# Nanobody design against ketohydroxyglutarate aldolase

The target is ketohydroxyglutarate aldolase from Saccharopolyspora rectivirgula.

Target sequence: MSDRVTVVVDDAQLDRIDELADRLRDAGMQVEQVLGGIGVITGVLPRERRAEVSAVVGVAGVEEERSLSLPPPDADVQ

Starting nanobody, numbered sequentially: QVQLVESGGGLVQAGGSLRLSCAASGYTSSLARMGWYRQAPGKERELVAGIVLLLNITYYADSVKGRFTISRDNAKNTVYLQMNSLKPEDTAVYYCAAREYLAGTPAYWGQGTQVTVSS

Co-folded model of the target and the binder:
Amino acid sequence: MSDRVTVVVDDAQLDRIDELADRLRDAGMQVEQVLGGIGVITGVLPRERRAEVSAVVGVAGVEEERSLSLPPPDADVQ
Amino acid sequence: QVQLVESGGGLVQAGGSLRLSCAASGYTSSLARMGWYRQAPGKERELVAGIVLLLNITYYADSVKGRFTISRDNAKNTVYLQMNSLKPEDTAVYYCAAREYLAGTPAYWGQGTQVTVSS
């Protein structure tokens, strides 16, 4: 089972967000967007990998997209 | 330039609550993130809670999850930290911080507000 997640990047790693994205890929995340201006990385993550991704250096938080937003799902599908 | 002004600190008994406010003024449309950090004497400054403004995504240090809530007033460029179930180890100077969209730019910091939790 995989979830769509948003990874919040720790302030100390914002300058190296592309390196963090690579580490997240190595940890099993399918990275879709790297948004350096606001400091988030979005993508799809197998549920069993959630703990590993949360432990990656530079991760300040991991939020499921459903738990973070209330817009209708069809409005946000791009 | 952005200026940050904190308020709401003080002395409170353990188990009590406080609400901190941080009002941002100046060129606030350039802000991407706002948050709260704290520093106790002799310790490094640590994250307490933050918010990614465009996406309204909140995040918390493990030590405060379930007790503290960060929120914002969209109309006032103000963020709040509701601190419940306060413990003596929450005693620190609490700083508001804000960061612009442009990666590599320094964060803006408020002056800090003291929170003291007595047993």

All structures and binding changes here were predicted by computer, and none was measured experimentally.

## Ala32→Trp, Arg99→Leu, Tyr101→Lys

The starting nanobody was the first parent. Its Ala32 (CDR1) and Tyr101 (CDR3) lay against target Ile38, and its Arg99 (CDR3) against target Leu14. Replacing all three brought a large predicted loss, with no reliable binding pose. Tryptophan may have crowded Ile38, but the three effects could not be separated.

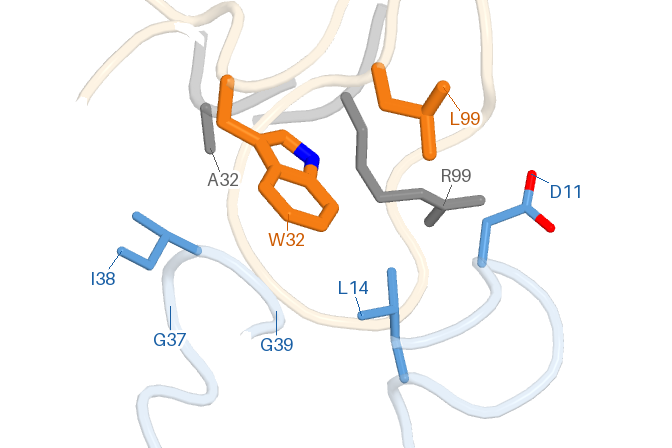
Ala32→Trp and Arg99→Leu near target Asp11, Leu14 and Ile38, with old side chains gray, new ones orange and target residues blue. Each close-up shows one of several predicted models, with close polar atoms joined by dashes; the text goes by what most predictions agree on, which may be fewer bonds.

## Arg33→His, Leu55→Ile, Ala103→Asp

In the parent, Arg33 (CDR1) formed a salt bridge with target Asp11 and a hydrogen bond to the backbone of target Val9. Leu55 (CDR2) rested on target Ile38 and Val40, while Ala103 (CDR3) grazed target Asp15 and Gly36. The calculation strongly disfavored this mutant and could not place it with confidence. Histidine, short and mostly neutral, probably could not sustain the salt bridge, and the new aspartate may have repelled target Asp15.

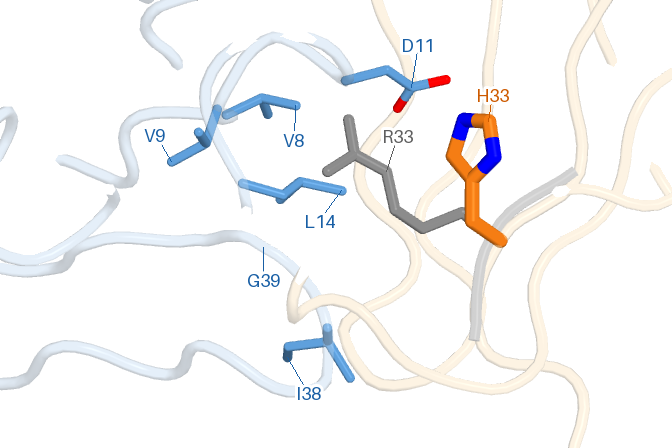
Arg33→His, overlaid on the parent's pose, near target Val9, Asp11 and Ile38.

## Arg99→Gly

This single replacement removed the CDR3 side chain that lay against target Leu14. Predicted affinity was much lower, and the pose became uncertain. Arginine's long hydrocarbon stem probably covered the leucine, and glycine may also have loosened the loop.

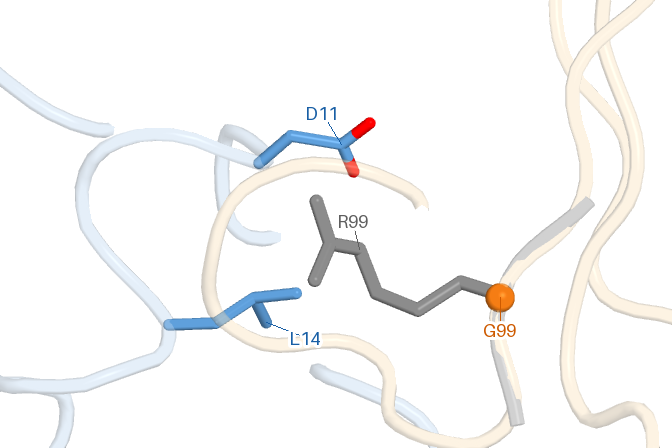
Arg99→Gly, overlaid on the parent's pose, near target Asp11 and Leu14.

## Leu55→Trp, Tyr101→His, Ala103→Val

The nanobody's Leu55 and Tyr101 both touched target Ile38, with Leu55 also reaching Val40; Ala103 brushed the target's Asp15 and Gly36. A large predicted loss followed, leaving no dependable pose. One bulkier and one more polar neighbor might both have suited Ile38 poorly, though neither was tested alone.

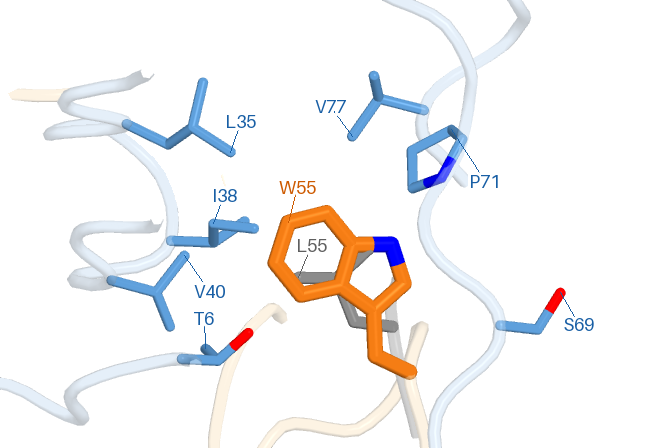
Leu55→Trp near target Leu35, Ile38 and Val40.

## Ile57→Phe

Ile57 in CDR2 contacted Thr6, Glu63 and Leu68 of the target. Phenylalanine was disfavored by the calculation, and its placement was uncertain. Both side chains are hydrophobic, so the likely difficulty was fitting a broad, rigid ring where a compact branched group had been.

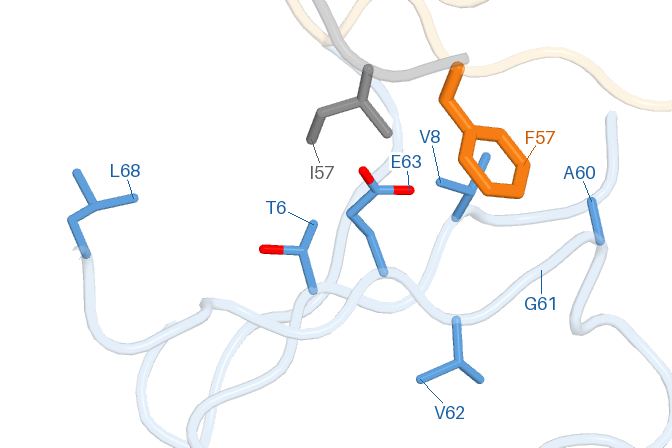
Ile57→Phe near target Thr6, Val8, Glu63 and Leu68.

## Ser30→Gly, Leu102→Glu, Gly104→Ile

Neither Ser30 (CDR1) nor Leu102 (CDR3) had a stable contact, and Gly104 (CDR3) only skimmed target Asp15. Predicted affinity was higher, and this mutant became the parent. Glu102 lightly touched target Gly37, while Gly30 and Ile104 made no lasting contact. These contacts did not explain the gain, which may have come from altered loop shape.

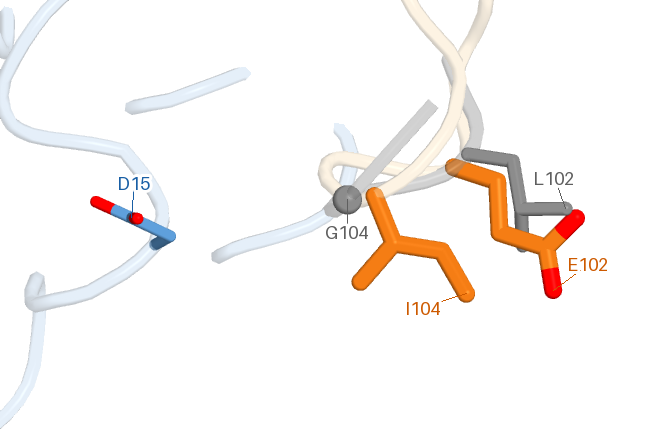
Gly104→Ile and Leu102→Glu, with target Asp15.

## Ser29→Phe, Glu100→Leu, Ala107→Pro

The parent's Glu100 (CDR3) grazed target Gly37, whereas Ser29 (CDR1) and Ala107 (CDR3) had no consistent partner. The combination gave a predicted loss. Leu100 still grazed Gly37 and the other two made no stable contact, but the pose shifted and the nanobody's Ala32 lost its contact with target Ile38. The replacements may therefore have acted indirectly, by repositioning the loops.

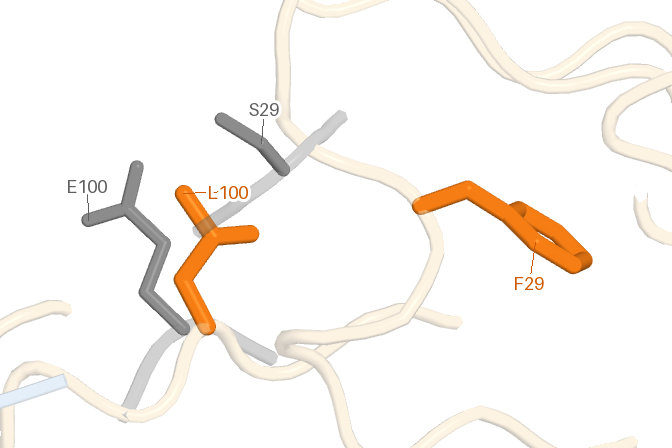
Glu100→Leu and Ser29→Phe, with the parent overlaid on the new pose and no target residue near enough to draw.

## Ala32→Val, Tyr101→Leu, Ala107→Ser

Ala32 and Tyr101 of the parent both met target Ile38, and Ala107 had no regular contact. The calculation disfavored the mutant. Val32 kept the Ile38 contact, Leu101 lay on target Gly37 instead, and Ser107 remained unengaged. The nanobody's Arg33 gained contact with target Gly39, and its Glu102 formed a backbone-to-backbone hydrogen bond with Gly37. These additions may not have offset losing the aromatic ring on Ile38, although no replacement was isolated.

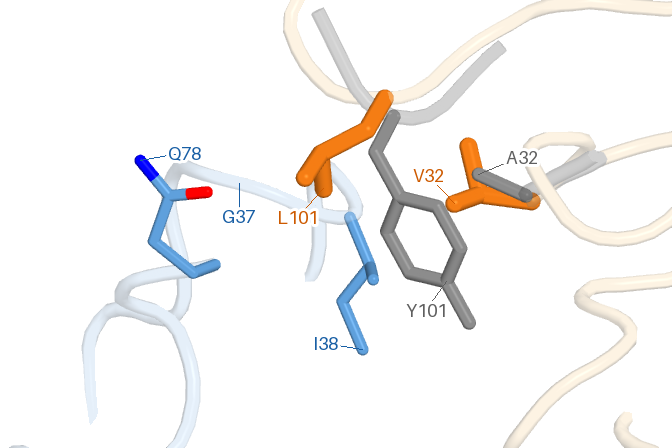
Tyr101→Leu and Ala32→Val near target Gly37 and Ile38, with the parent overlaid on the new pose.

## Leu55→Glu, Tyr101→His, Ala103→Tyr

In the parent, Leu55 covered target Ile38 and Val40, Tyr101 shared Ile38, and Ala103 lightly touched target Leu14 and Gly36. Predicted affinity was far lower, and no trustworthy pose emerged. Burying a carboxylate against hydrophobic residues is usually costly, but either of the other replacements could have contributed.

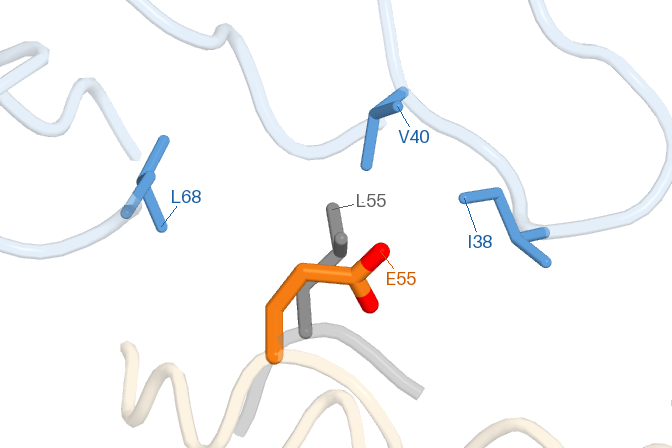
Leu55→Glu near target Ile38, Val40 and Leu68.

## Ala32→Tyr

The methyl group of the nanobody's Ala32 sat against target Ile38. Tyrosine alone caused a large predicted loss and left the pose unresolved. Taken with the tryptophan and valine mutants, this suggested a tight space that could admit valine but not an aromatic ring.

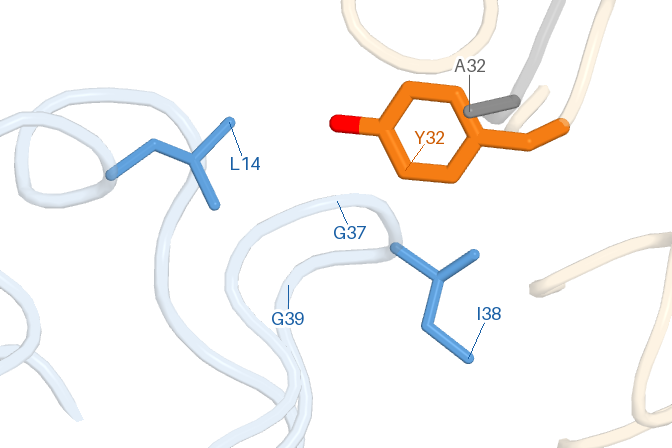
Ala32→Tyr near target Leu14, Gly37, Ile38 and Gly39.

## Tyr59→Leu, Arg99→His, Tyr101→His

The parent's Tyr59 (CDR2) lay on target Val8 and Ala60, and Tyr101 on target Ile38. Arg99 touched target Leu14 and by now also formed a salt bridge with Asp11. The mutant was strongly disfavored by the calculation, with no convincing pose. Shortening three contacting side chains probably cost both hydrophobic cover and charge pairing, in unknown proportions.

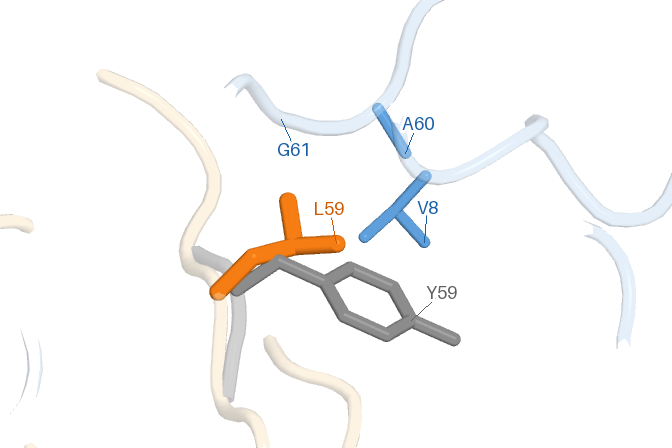
Tyr59→Leu, overlaid on the parent's pose, near target Val8, Ala60 and Gly61.

## Leu31→Ile, Ala103→Asn, Pro106→Lys

Leu31 (CDR1) and Pro106 (CDR3) had no persistent contact, and Ala103 just reached target Leu14 and Gly36. The result was a large predicted gain, making this mutant the new parent.

None of the new residues touched the target consistently, but the pose shifted. The nanobody's framework Tyr37, already hydrogen-bonded to target Asp11, now also pressed against it, and Tyr59 gained a hydrogen bond to the same aspartate. Target Val8 lost the nanobody's Val52 as a partner and gained Ile57. The replacements probably helped existing side chains seat better, though none could be credited individually.

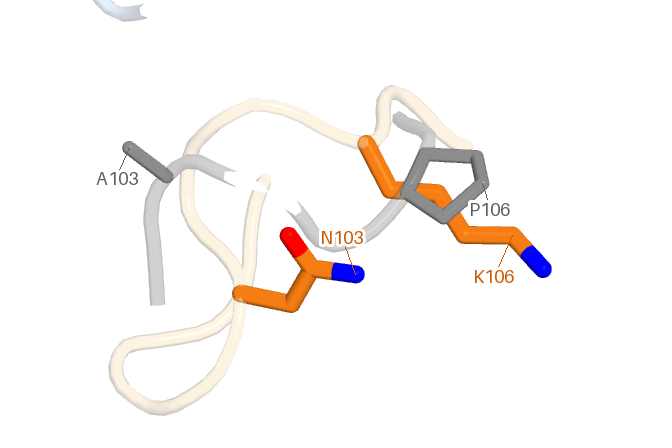
Ala103→Asn and Pro106→Lys, with the parent overlaid on the new pose and no target residue near enough to draw.

## Ile104→Gln

In the new parent, Ile104 nestled against target Leu14 and Ile38. With glutamine there, predicted affinity was much lower. Gln104 made no stable contact, and the interface rearranged. The nanobody's Tyr37 traded its original hydrogen bond to target Asp11 for bonds to Asp10 and the Asp11 backbone, and its Leu47 reached target Ala60. Its Val52 and Ile57 lost target Val40 and Thr6, respectively. A polar amide was probably a poor substitute for a hydrocarbon bridging two hydrophobic residues.

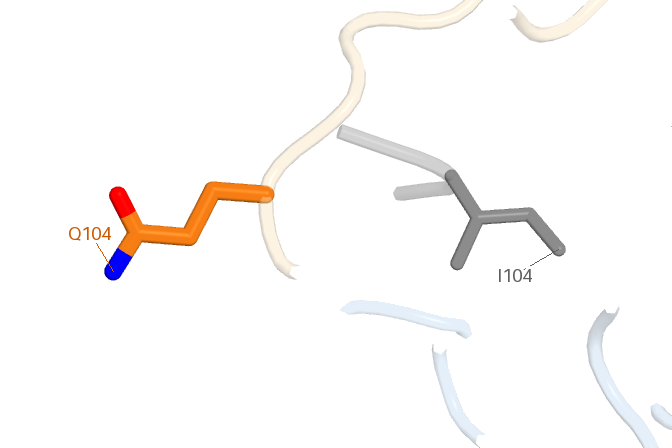
Ile104→Gln, with the parent overlaid on the new pose and no target residue near enough to draw.

## Glu100→Leu

The nanobody's Glu100 no longer had any steady partner on the target. The calculation favored leucine, and this mutant was carried forward as the parent. Leu100 made no steady contact either, so direct contacts offered no explanation; removing a negative charge near an acidic target may have helped. The earlier loss involving this replacement might have reflected its two companions or the different parent.

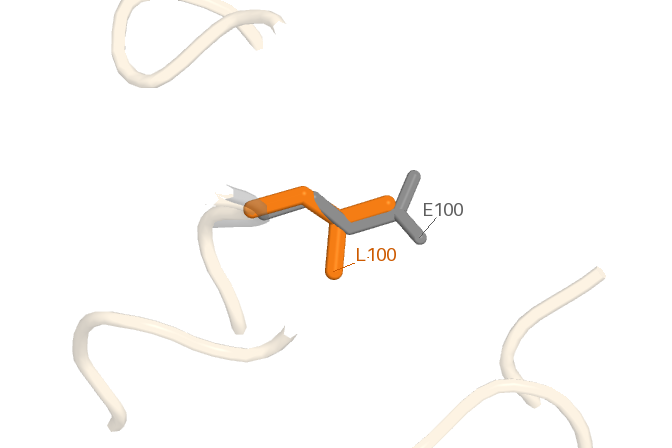
Glu100→Leu, with no target residue near enough to draw.

## Arg33→Leu

The parent's Arg33 hydrogen-bonded to the backbones of target Val9, Ile38 and Gly39, formed a salt bridge with Asp11 and leaned on Leu14. Leucine produced a large predicted loss, and the complex could not be modelled reliably. As with the earlier histidine, the likely problem was losing the guanidinium group, which supplies a positive charge and several hydrogen-bond donors at once.

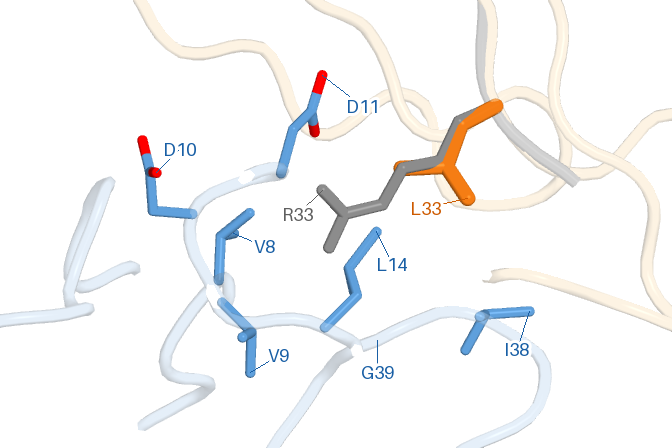
Arg33→Leu, overlaid on the parent's pose, near target Val9, Asp11, Leu14, Ile38 and Gly39.

## Arg99→Lys

The nanobody's Arg99 lay along target Asp11 and Leu14 and formed a salt bridge with the aspartate. Predicted affinity was lower with lysine. Lys99 still touched both residues, but the salt bridge was gone and the nanobody's Ile104 lost target Ile38. Charge alone seemed insufficient: arginine's reach and flat, forked tip probably mattered too, consistent with the losses in the glycine, leucine and histidine mutants.

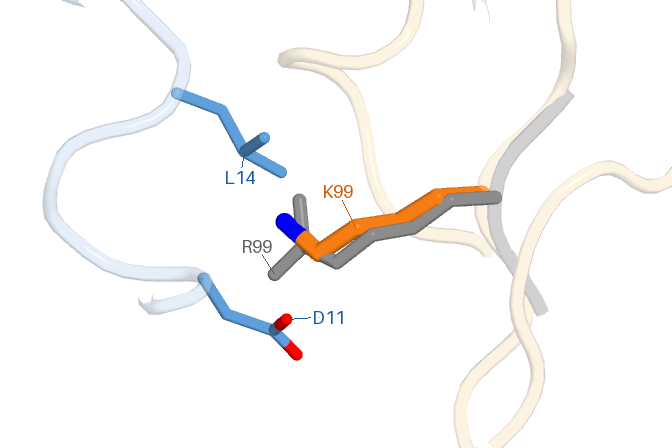
Arg99→Lys near target Asp11 and Leu14.

## The resulting design

The best design carried Ser30→Gly, Leu31→Ile, Glu100→Leu, Leu102→Glu, Ala103→Asn, Gly104→Ile and Pro106→Lys. Its interface was modelled with confidence, and its predicted affinity was much higher than that of the starting nanobody.

Final sequence: QVQLVESGGGLVQAGGSLRLSCAASGYTSGIARMGWYRQAPGKERELVAGIVLLLNITYYADSVKGRFTISRDNAKNTVYLQMNSLKPEDTAVYYCAARLYENITKAYWGQGTQVTVSS

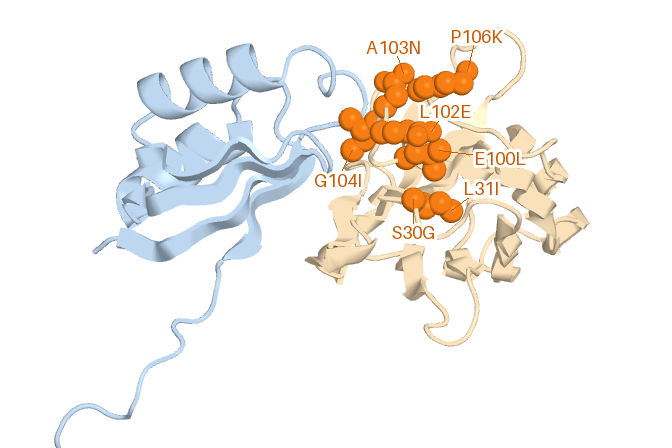
The final complex, with the target pale blue, the nanobody pale orange and side chains that differ from the start as orange spheres.

## What this target wants from a binder

The predictions favored surrounding target Asp11 with arginines at nanobody positions 33 and 99 and hydrogen-bonding tyrosines at 37 and 59. Arg33 also engaged the target backbone, and even lysine fell short at 99.

They also favored close hydrophobic cover. Target Ile38 was met by the nanobody's small Ala32, aliphatic Val52, Leu55 and Ile104, and aromatic Tyr101. Val52 and Leu55 also covered target Val40, while Ile104 and Thr105 joined both arginines on target Leu14. On the target's strands, the nanobody's Ile57 met Thr6, Val8 and Glu63, and Tyr59 met Val8 and Ala60.

Single replacements argued against shortening either arginine, placing an aromatic ring at 32 or 57, or putting polar glutamine at 104. Changes at 55, 59 and 101 were disfavored too, but were tested only in combinations. The predicted gains came from loop positions that had little or no direct contact, with the main contacting side chains left intact.